Nanobody design against a cyanobacterial DUF732 protein

The target was a DUF732 domain-containing protein from Cyanophyceae, possibly just one domain of it. The site lay toward its C-terminus, along a helix and the tail that follows, with a nearby loop contributing.

Target sequence: MRRYLLALSFAGCLAIAVPPQVHSQSNVLDPVRPKNSPLAKSMCDQFRKLNAQGISAKSQASISSLASSQGLSYIDADVRTTYVIAIHCSTVF

Starting nanobody (VHH): QLQLVESGGGLVQAGGSMRLSCAASRNIGSYAMGWHRQAPGKQRELVAKIFGTVTDYADSVKGRFTISRDNTKNTVYLQMNSLKVEDTAVYYCAALGYGQEGPYWGQGTQVTVSS

Predicted starting complex, target first:
Amino acid sequence: MRRYLLALSFAGCLAIAVPPQVHSQSNVLDPVRPKNSPLAKSMCDQFRKLNAQGISAKSQASISSLASSQGLSYIDADVRTTYVIAIHCSTVF
Amino acid sequence: QLQLVESGGGLVQAGGSMRLSCAASRNIGSYAMGWHRQAPGKQRELVAKIFGTVTDYADSVKGRFTISRDNTKNTVYLQMNSLKVEDTAVYYCAALGYGQEGPYWGQGTQVTVSS
Repeated sequence: MRRYLLALSFAGCLAIAVPPQVHSQSNVLDPVRPKNSPLAKSMCDQFRKLNAQGISAKSQASISSLASSQGLSYIDADVRTTYVIAIHCSTVF
Repeated sequence: QLQLVESGGGLVQAGGSMRLSCAASRNIGSYAMGWHRQAPGKQRELVAKIFGTVTDYADSVKGRFTISRDNTKNTVYLQMNSLKVEDTAVYYCAALGYGQEGPYWGQGTQVTVSS
């Protein structure tokens, strides 16, 4: 997991904190949380096609395409993609 | 970046049990971890996966295989019980993380189930 680079203005504290980052994560994952989610199934099919072309479902091109088609930021598309691969897709990595 | 090394494979009689281990080169708490297998002449298939506390299994192994992990040891396990000849395959550990992490694959460990 990557974190945002925290601003150097953190008051003299040298400890590196995990990023702030409150994304509306229930909105990002809720459509794909059910085991039978139609969106998750559609995404898995798309990812299998990418893998058959030698393209990772985690590639920048794949995530950017999903961000556009699903109305998500790049970060949220990466989160949804990673979750769908991890939880739903049986032959995708 | 993330390195995965499988161990624990070998020869076992049908009906037997075996545990596979996958040692990771760093903390795996934020990764989705999976076991895949590839039998001779077949496509690689997902066998089991774990993300957080959520697990899922291929229908062919439900009730016989259990995935677990120990984050303090950076290790994922696959406990395989009631082994069948059709479970014969090379078993691969895999990992995915947020932020363009992965997929990472181990080199695989052979499991051979004799009748």

All structures and outcomes here were computed predictions, and none was checked by experiment. Numbering runs sequentially along each chain and follows no antibody scheme. Each mutant was made from, and compared with, the best design so far, called the parent sequence.

1. A32L changed a binder CDR1 alanine that rested against target A86. As far as binding the target went, it was predicted to be highly beneficial. Leucine kept A86 and also reached target I85 and F93, probably filling hydrophobic space between the helix and the tail that a methyl group had left empty. A32L was carried forward.

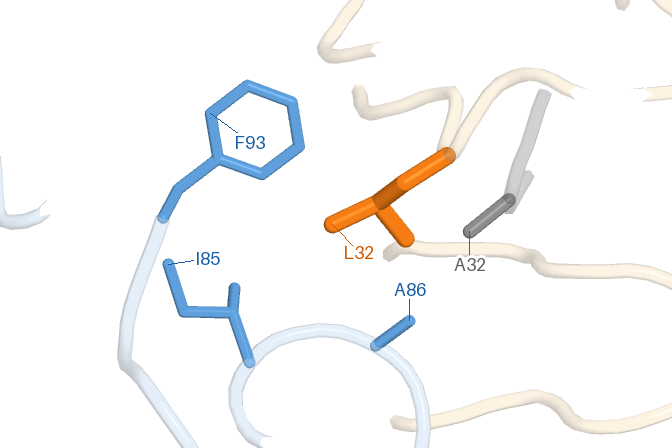
A32L with target I85, A86 and F93, showing the old side chain in gray, the new one in orange and target residues in blue. The close-ups each come from a single predicted structure, whose polar contacts are dashed; a bond that most other predictions lack is treated as absent in the text.

2. D56S shortened a binder CDR2 aspartate that lay against target S90 and hydrogen-bonded to the T91 backbone. The short version: predicted binding was worse. Serine kept S90 but lost the hydrogen bond, presumably for lack of reach, and binder contacts with target Y83, I85 and I87 also dropped away. D56 stayed.

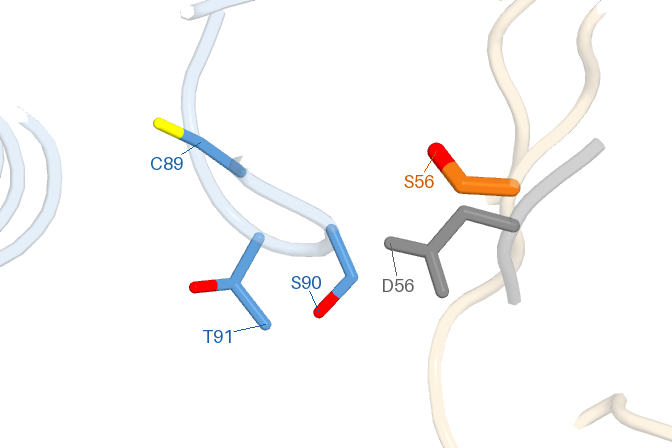
D56S beside target C89, S90 and T91.

3. F51M replaced a binder CDR2 ring that covered target A86 and I87. The mutant was predicted to associate far less readily than the parent sequence. Methionine held only A86, and binder Y98 lost target Y83. A flexible chain seemed a poor substitute for a broad, rigid ring on this helix, and F51 was retained.

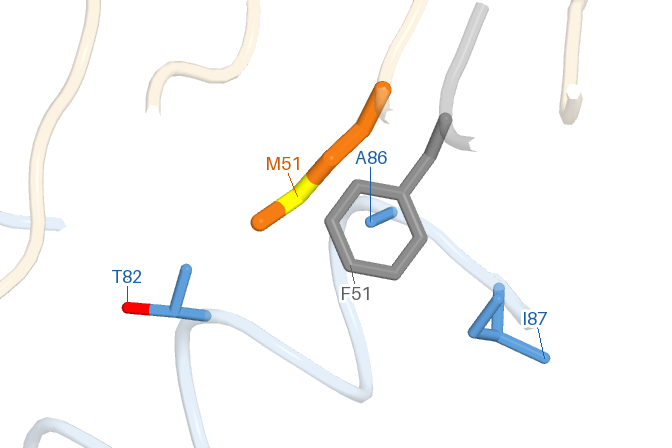
F51M with target T82, A86 and I87.

4. Y98R put a positive charge in the binder's CDR3, where tyrosine had leaned on target V79, T82 and Y83. With this change, binding was expected to go down. Arginine only grazed target K58, D78 and V79, and contacts with target Y74, I85 and I87 vanished elsewhere. The acidic D78 apparently could not compensate for the lost ring packing, and the change was dropped.

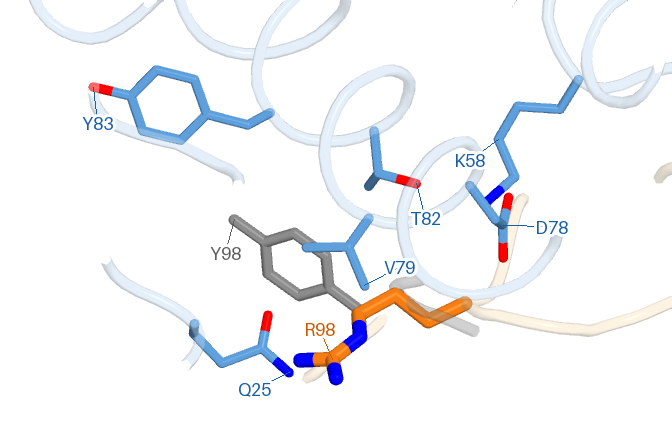
Y98R among target K58, D78, V79, T82 and Y83.

5. G99N added a side chain to a binder CDR3 glycine whose backbone hydrogen-bonded to target K58 and D78. For predicted binding, this was detrimental. Only the D78 bond survived, and although binder Q100 picked up target Q60, packing against target Y83, I85 and I87 was lost. Glycine may have allowed a loop shape that asparagine disfavored, and it stayed.

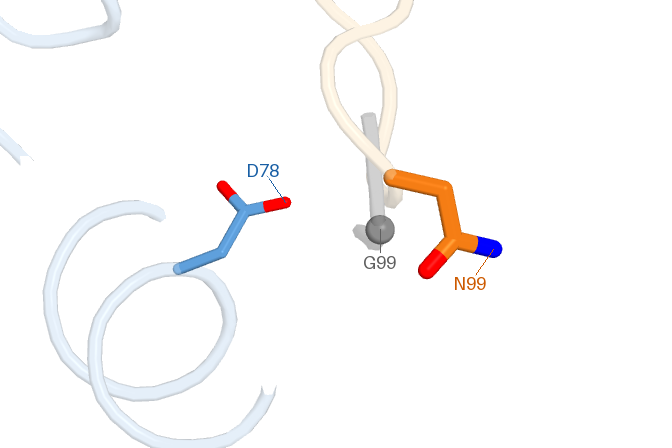
G99N next to target D78.

6. F51Y added a hydroxyl to the binder ring lying on target A86 and I87. In short, the prediction was essentially no change in binding. Tyrosine kept both contacts, which, taken with the methionine result, suggested that the ring mattered and the hydroxyl added little. The parent sequence kept phenylalanine.

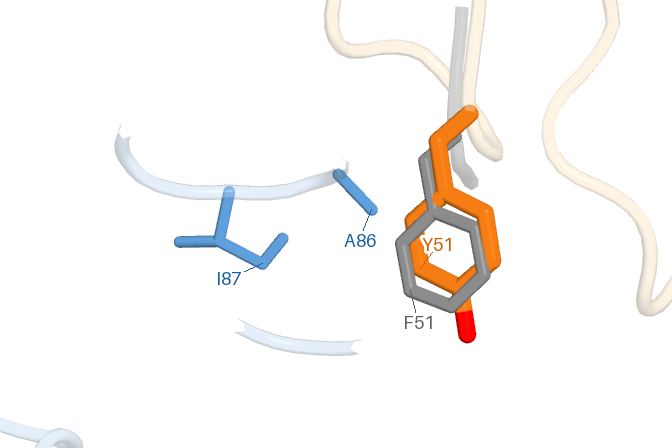
F51Y with target A86 and I87.

7. E101R reversed the charge of a binder CDR3 residue that only brushed target K58. This mutant was predicted to associate about as readily as the parent sequence. Arginine made the same marginal contact, so attraction between the glutamate and K58 had probably contributed little. The change was not adopted.

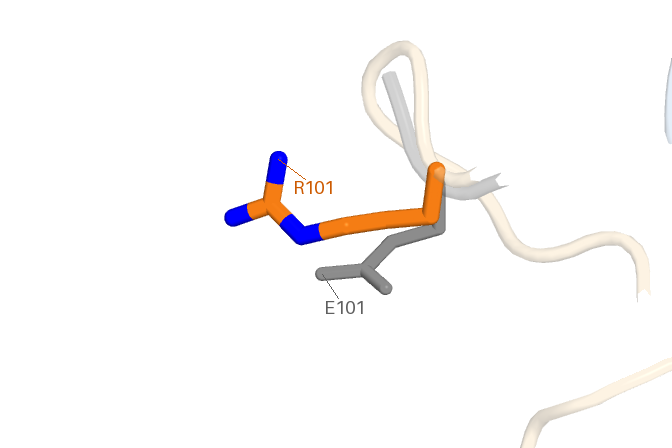
E101R, with no target residue close enough to be drawn.

8. G34R placed a long, charged side chain on a binder CDR1 glycine in faint contact with target F93. Binding was expected to fall sharply as a result. The mutant could not be placed on the target with confidence, leaving no contacts to interpret, though a lack of room near F93 was a plausible cause. G34 stayed.

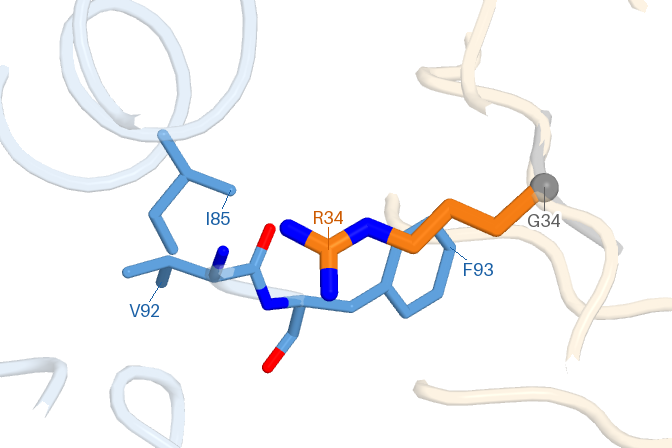
G34R laid onto the parent's pose, with target I85, V92 and F93.

9. V54L lengthened a binder CDR2 residue that, in the parent sequence, only skimmed target A86 and I87. Where binding was concerned, the change was computed to be beneficial. Leucine settled against I87, its extra carbon probably bridging the gap to that hydrophobic side chain. V54L joined A32L in the parent sequence.

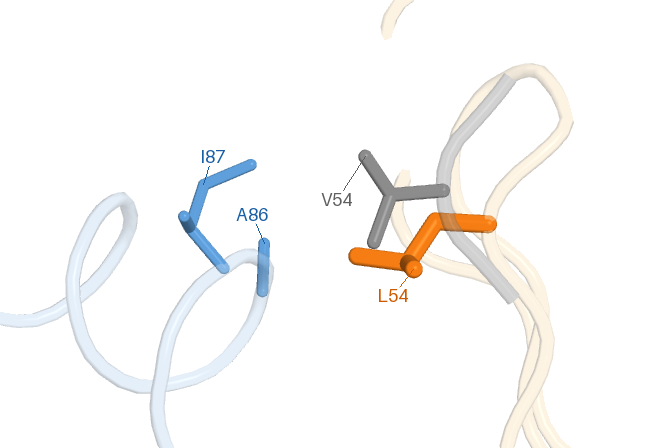
V54L beside target A86 and I87.

10. Y98I exchanged the binder tyrosine on target V79, T82 and Y83 for a branched aliphatic residue. The short version for Y98I: much worse predicted binding. Isoleucine reached only V79, and binder Q100 lost both its contact with target Y74 and its backbone hydrogen bond to target D78. Hydrophobicity without a ring's span seemed insufficient, and the change was discarded.

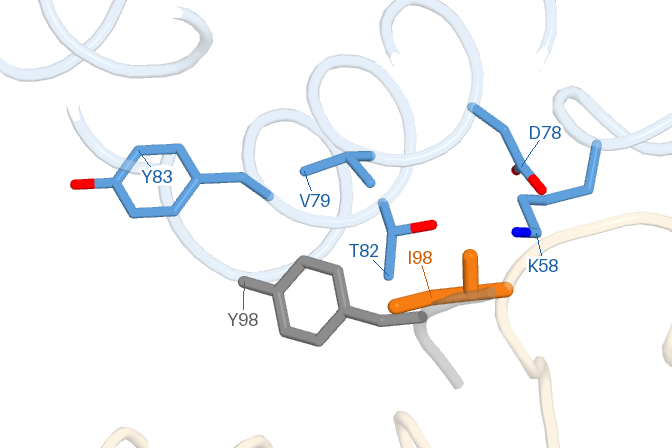
Y98I among target K58, D78, V79, T82 and Y83.

11. A94V enlarged a binder alanine at the base of CDR3 that sat against target F93. The modelled mutant associated far less readily than the parent sequence. Valine still met F93, but binder L54 lost target I87 and binder G99 lost its bond to target D78. The added bulk may have nudged the partners out of register. Alanine was kept.

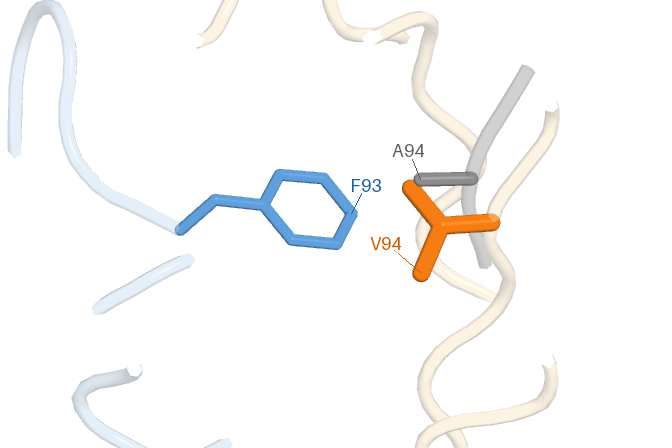
A94V next to target F93.

12. G97D introduced an acid at a binder CDR3 glycine whose backbone hydrogen-bonded to target K58. With it in place, predicted binding went down steeply. That bond persisted, and new ones formed from binder D56 to target S90 and from the binder Q100 and G102 backbones to K58. However, packing against target Y74, Y83 and I87 disappeared, suggesting a rearrangement that cost more than the hydrogen bonds returned. G97 stayed.

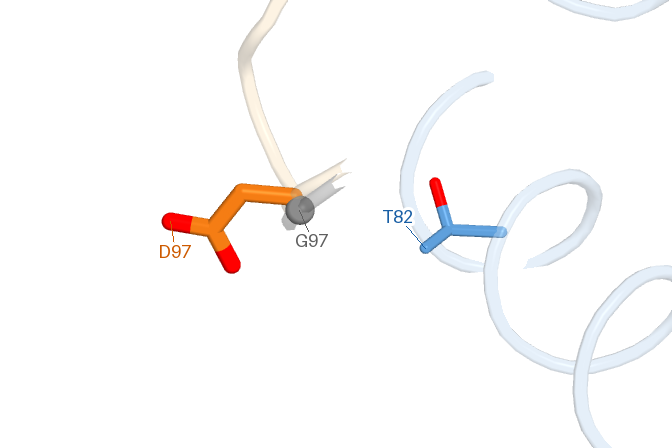
G97D with target T82.

13. G34T put a modest, uncharged side chain on the binder glycine at the edge of target F93. As far as predicted binding went, it was severely detrimental. No reliable bound arrangement emerged. Since threonine and arginine fared alike, crowding or a need for glycine's backbone freedom seemed likelier than a charge effect. The parent sequence was unchanged.

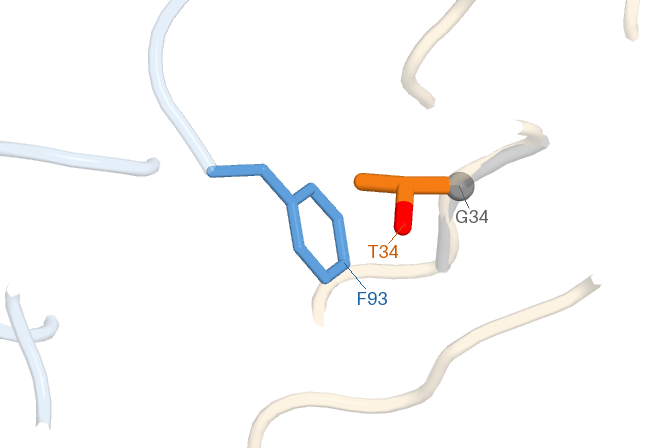
G34T laid onto the parent's pose, with target F93.

14. L96Y swapped in an aromatic ring for the binder CDR3 leucine nestled among target K58, I85 and F93. In brief, binding was predicted to be far worse. The mutant's placement was too uncertain to assign contacts, but the longer, rigid tyrosine may not have fitted the space leucine occupied. It was not kept.

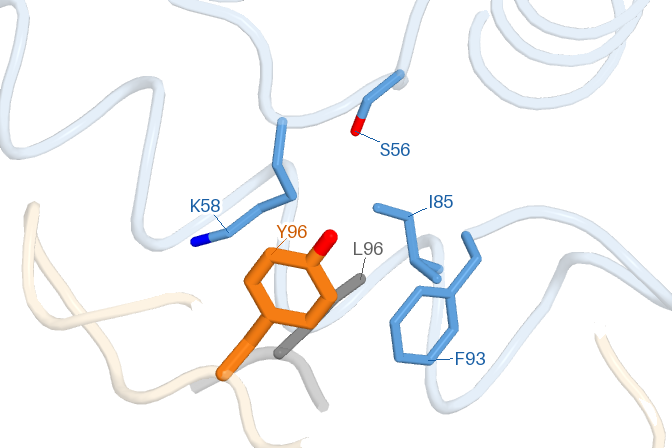
L96Y among target S56, K58, I85 and F93.

15. L96K replaced the same binder leucine, between target K58, I85 and F93, with a flexible cation. This mutant was expected to associate much less readily than the parent sequence. Again there was no dependable pose. Burying a charge beside K58 would plausibly be costly, and both substitutions pointed to a need for leucine's nonpolar shape. L96 remained.

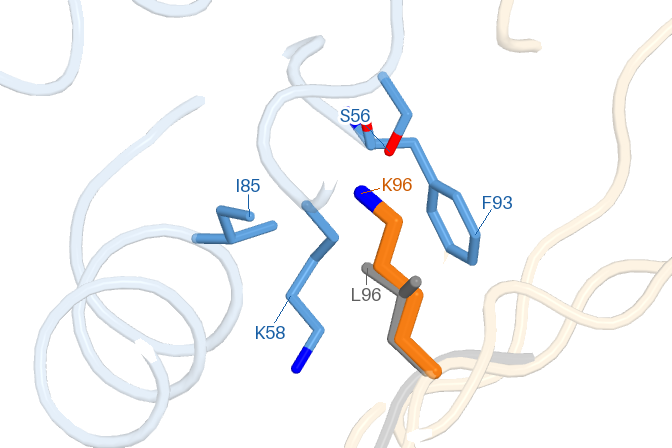
L96K laid onto the parent's pose, with target S56, K58, I85 and F93.

16. E101P put proline in place of the binder glutamate that grazed target K58. With this change applied, computed binding went up. Proline made no lasting target contact itself, but binder P103 met target F93, while binder Q100 traded its contacts with target Y74 and D78 for a backbone hydrogen bond to K58. The benefit probably came indirectly, from restricting the shape of CDR3. E101P was carried forward.

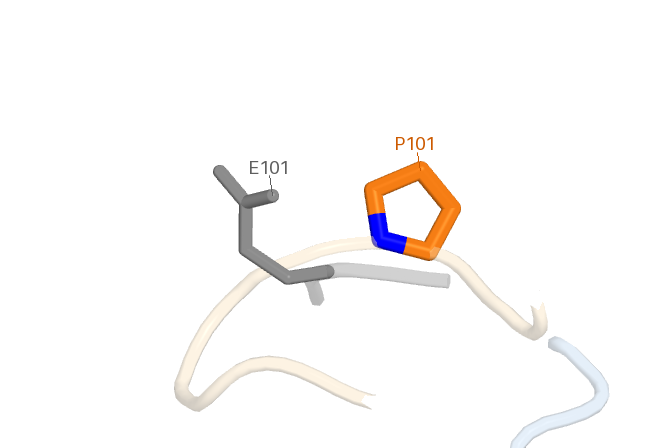
E101P with the old binder laid onto the new pose and no target residue near enough to be drawn.

17. Y98F removed the hydroxyl from the binder ring resting on target V79, T82 and Y83. For binding the target, this was predicted to be beneficial. Phenylalanine kept the same partners and binder P103 lost target F93, so the contacts did not explain the gain. Possibly a wholly nonpolar ring was easier to bury. Y98F entered the parent sequence.

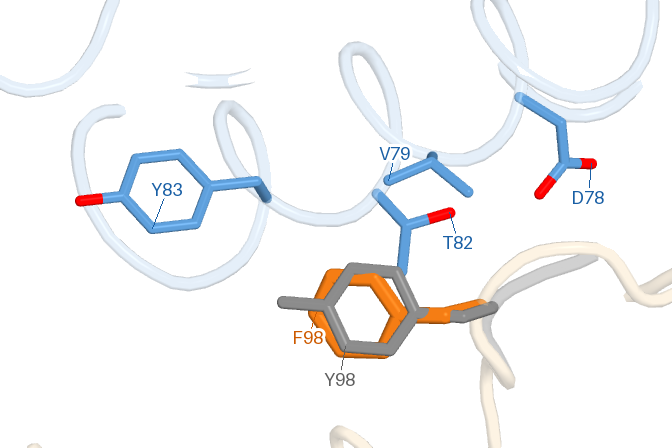
Y98F with target D78, V79, T82 and Y83.

18. A95S added a hydroxyl to a binder CDR3 alanine that scarcely reached target F93. The short version: predicted binding was about the same. Serine stayed equally peripheral, apparently small enough to be tolerated without offering anything new. Alanine was retained.

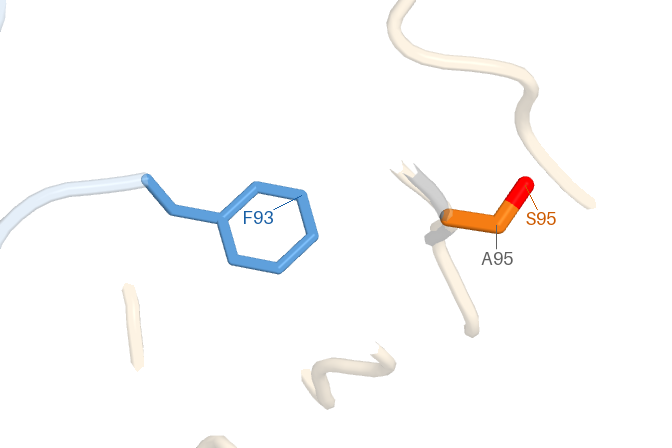
A95S near target F93.

The best design overall combined A32L, V54L, Y98F and E101P. It was predicted to bind far better than the starting nanobody, and its interface was modelled with confidence.

Final sequence: QLQLVESGGGLVQAGGSMRLSCAASRNIGSYLMGWHRQAPGKQRELVAKIFGTLTDYADSVKGRFTISRDNTKNTVYLQMNSLKVEDTAVYYCAALGFGQPGPYWGQGTQVTVSS

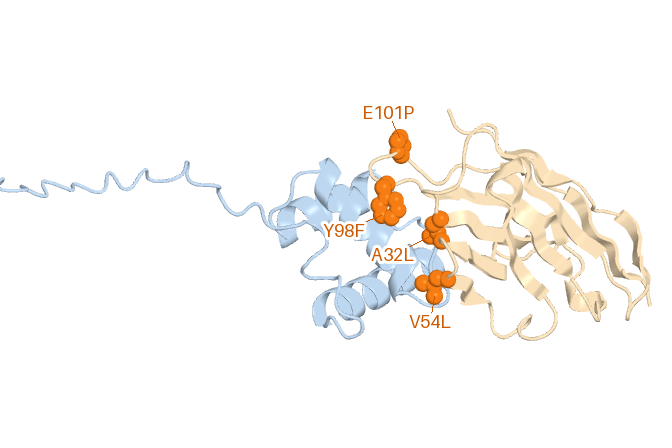
The whole final complex, with the target in pale blue, the binder in pale orange and the side chains changed from the start as orange spheres.

The predictions favored a close hydrophobic fit around the target's terminal F93 and the adjoining helix. Binder L32 and L96 each bridged target I85 and F93, with binder H36, L46, K49 and A94 also surrounding that ring. Along the helix, the preferred binder residues were an aromatic at 51 for target A86 and I87, leucine at 54 for I87, and an aromatic at 98, best as phenylalanine, for target V79, T82 and Y83.

Polar contacts framed this core. Binder K49 and D56 hydrogen-bonded to the backbone of the target's tail, though only D56 was probed, and the CDR3 backbone bonded to target K58 and D78. In that loop the predictions favored glycine at 97 and 99 and proline at 101, probably for the shape they allowed.

The predictions argued against adding bulk at binder G34 or A94, putting tyrosine or lysine at 96, shortening D56, or giving up the rings at 51 and 98. Larger hydrophobic side chains helped where there seemed to be a gap to fill, and extra hydrogen bonds did not make up for lost packing.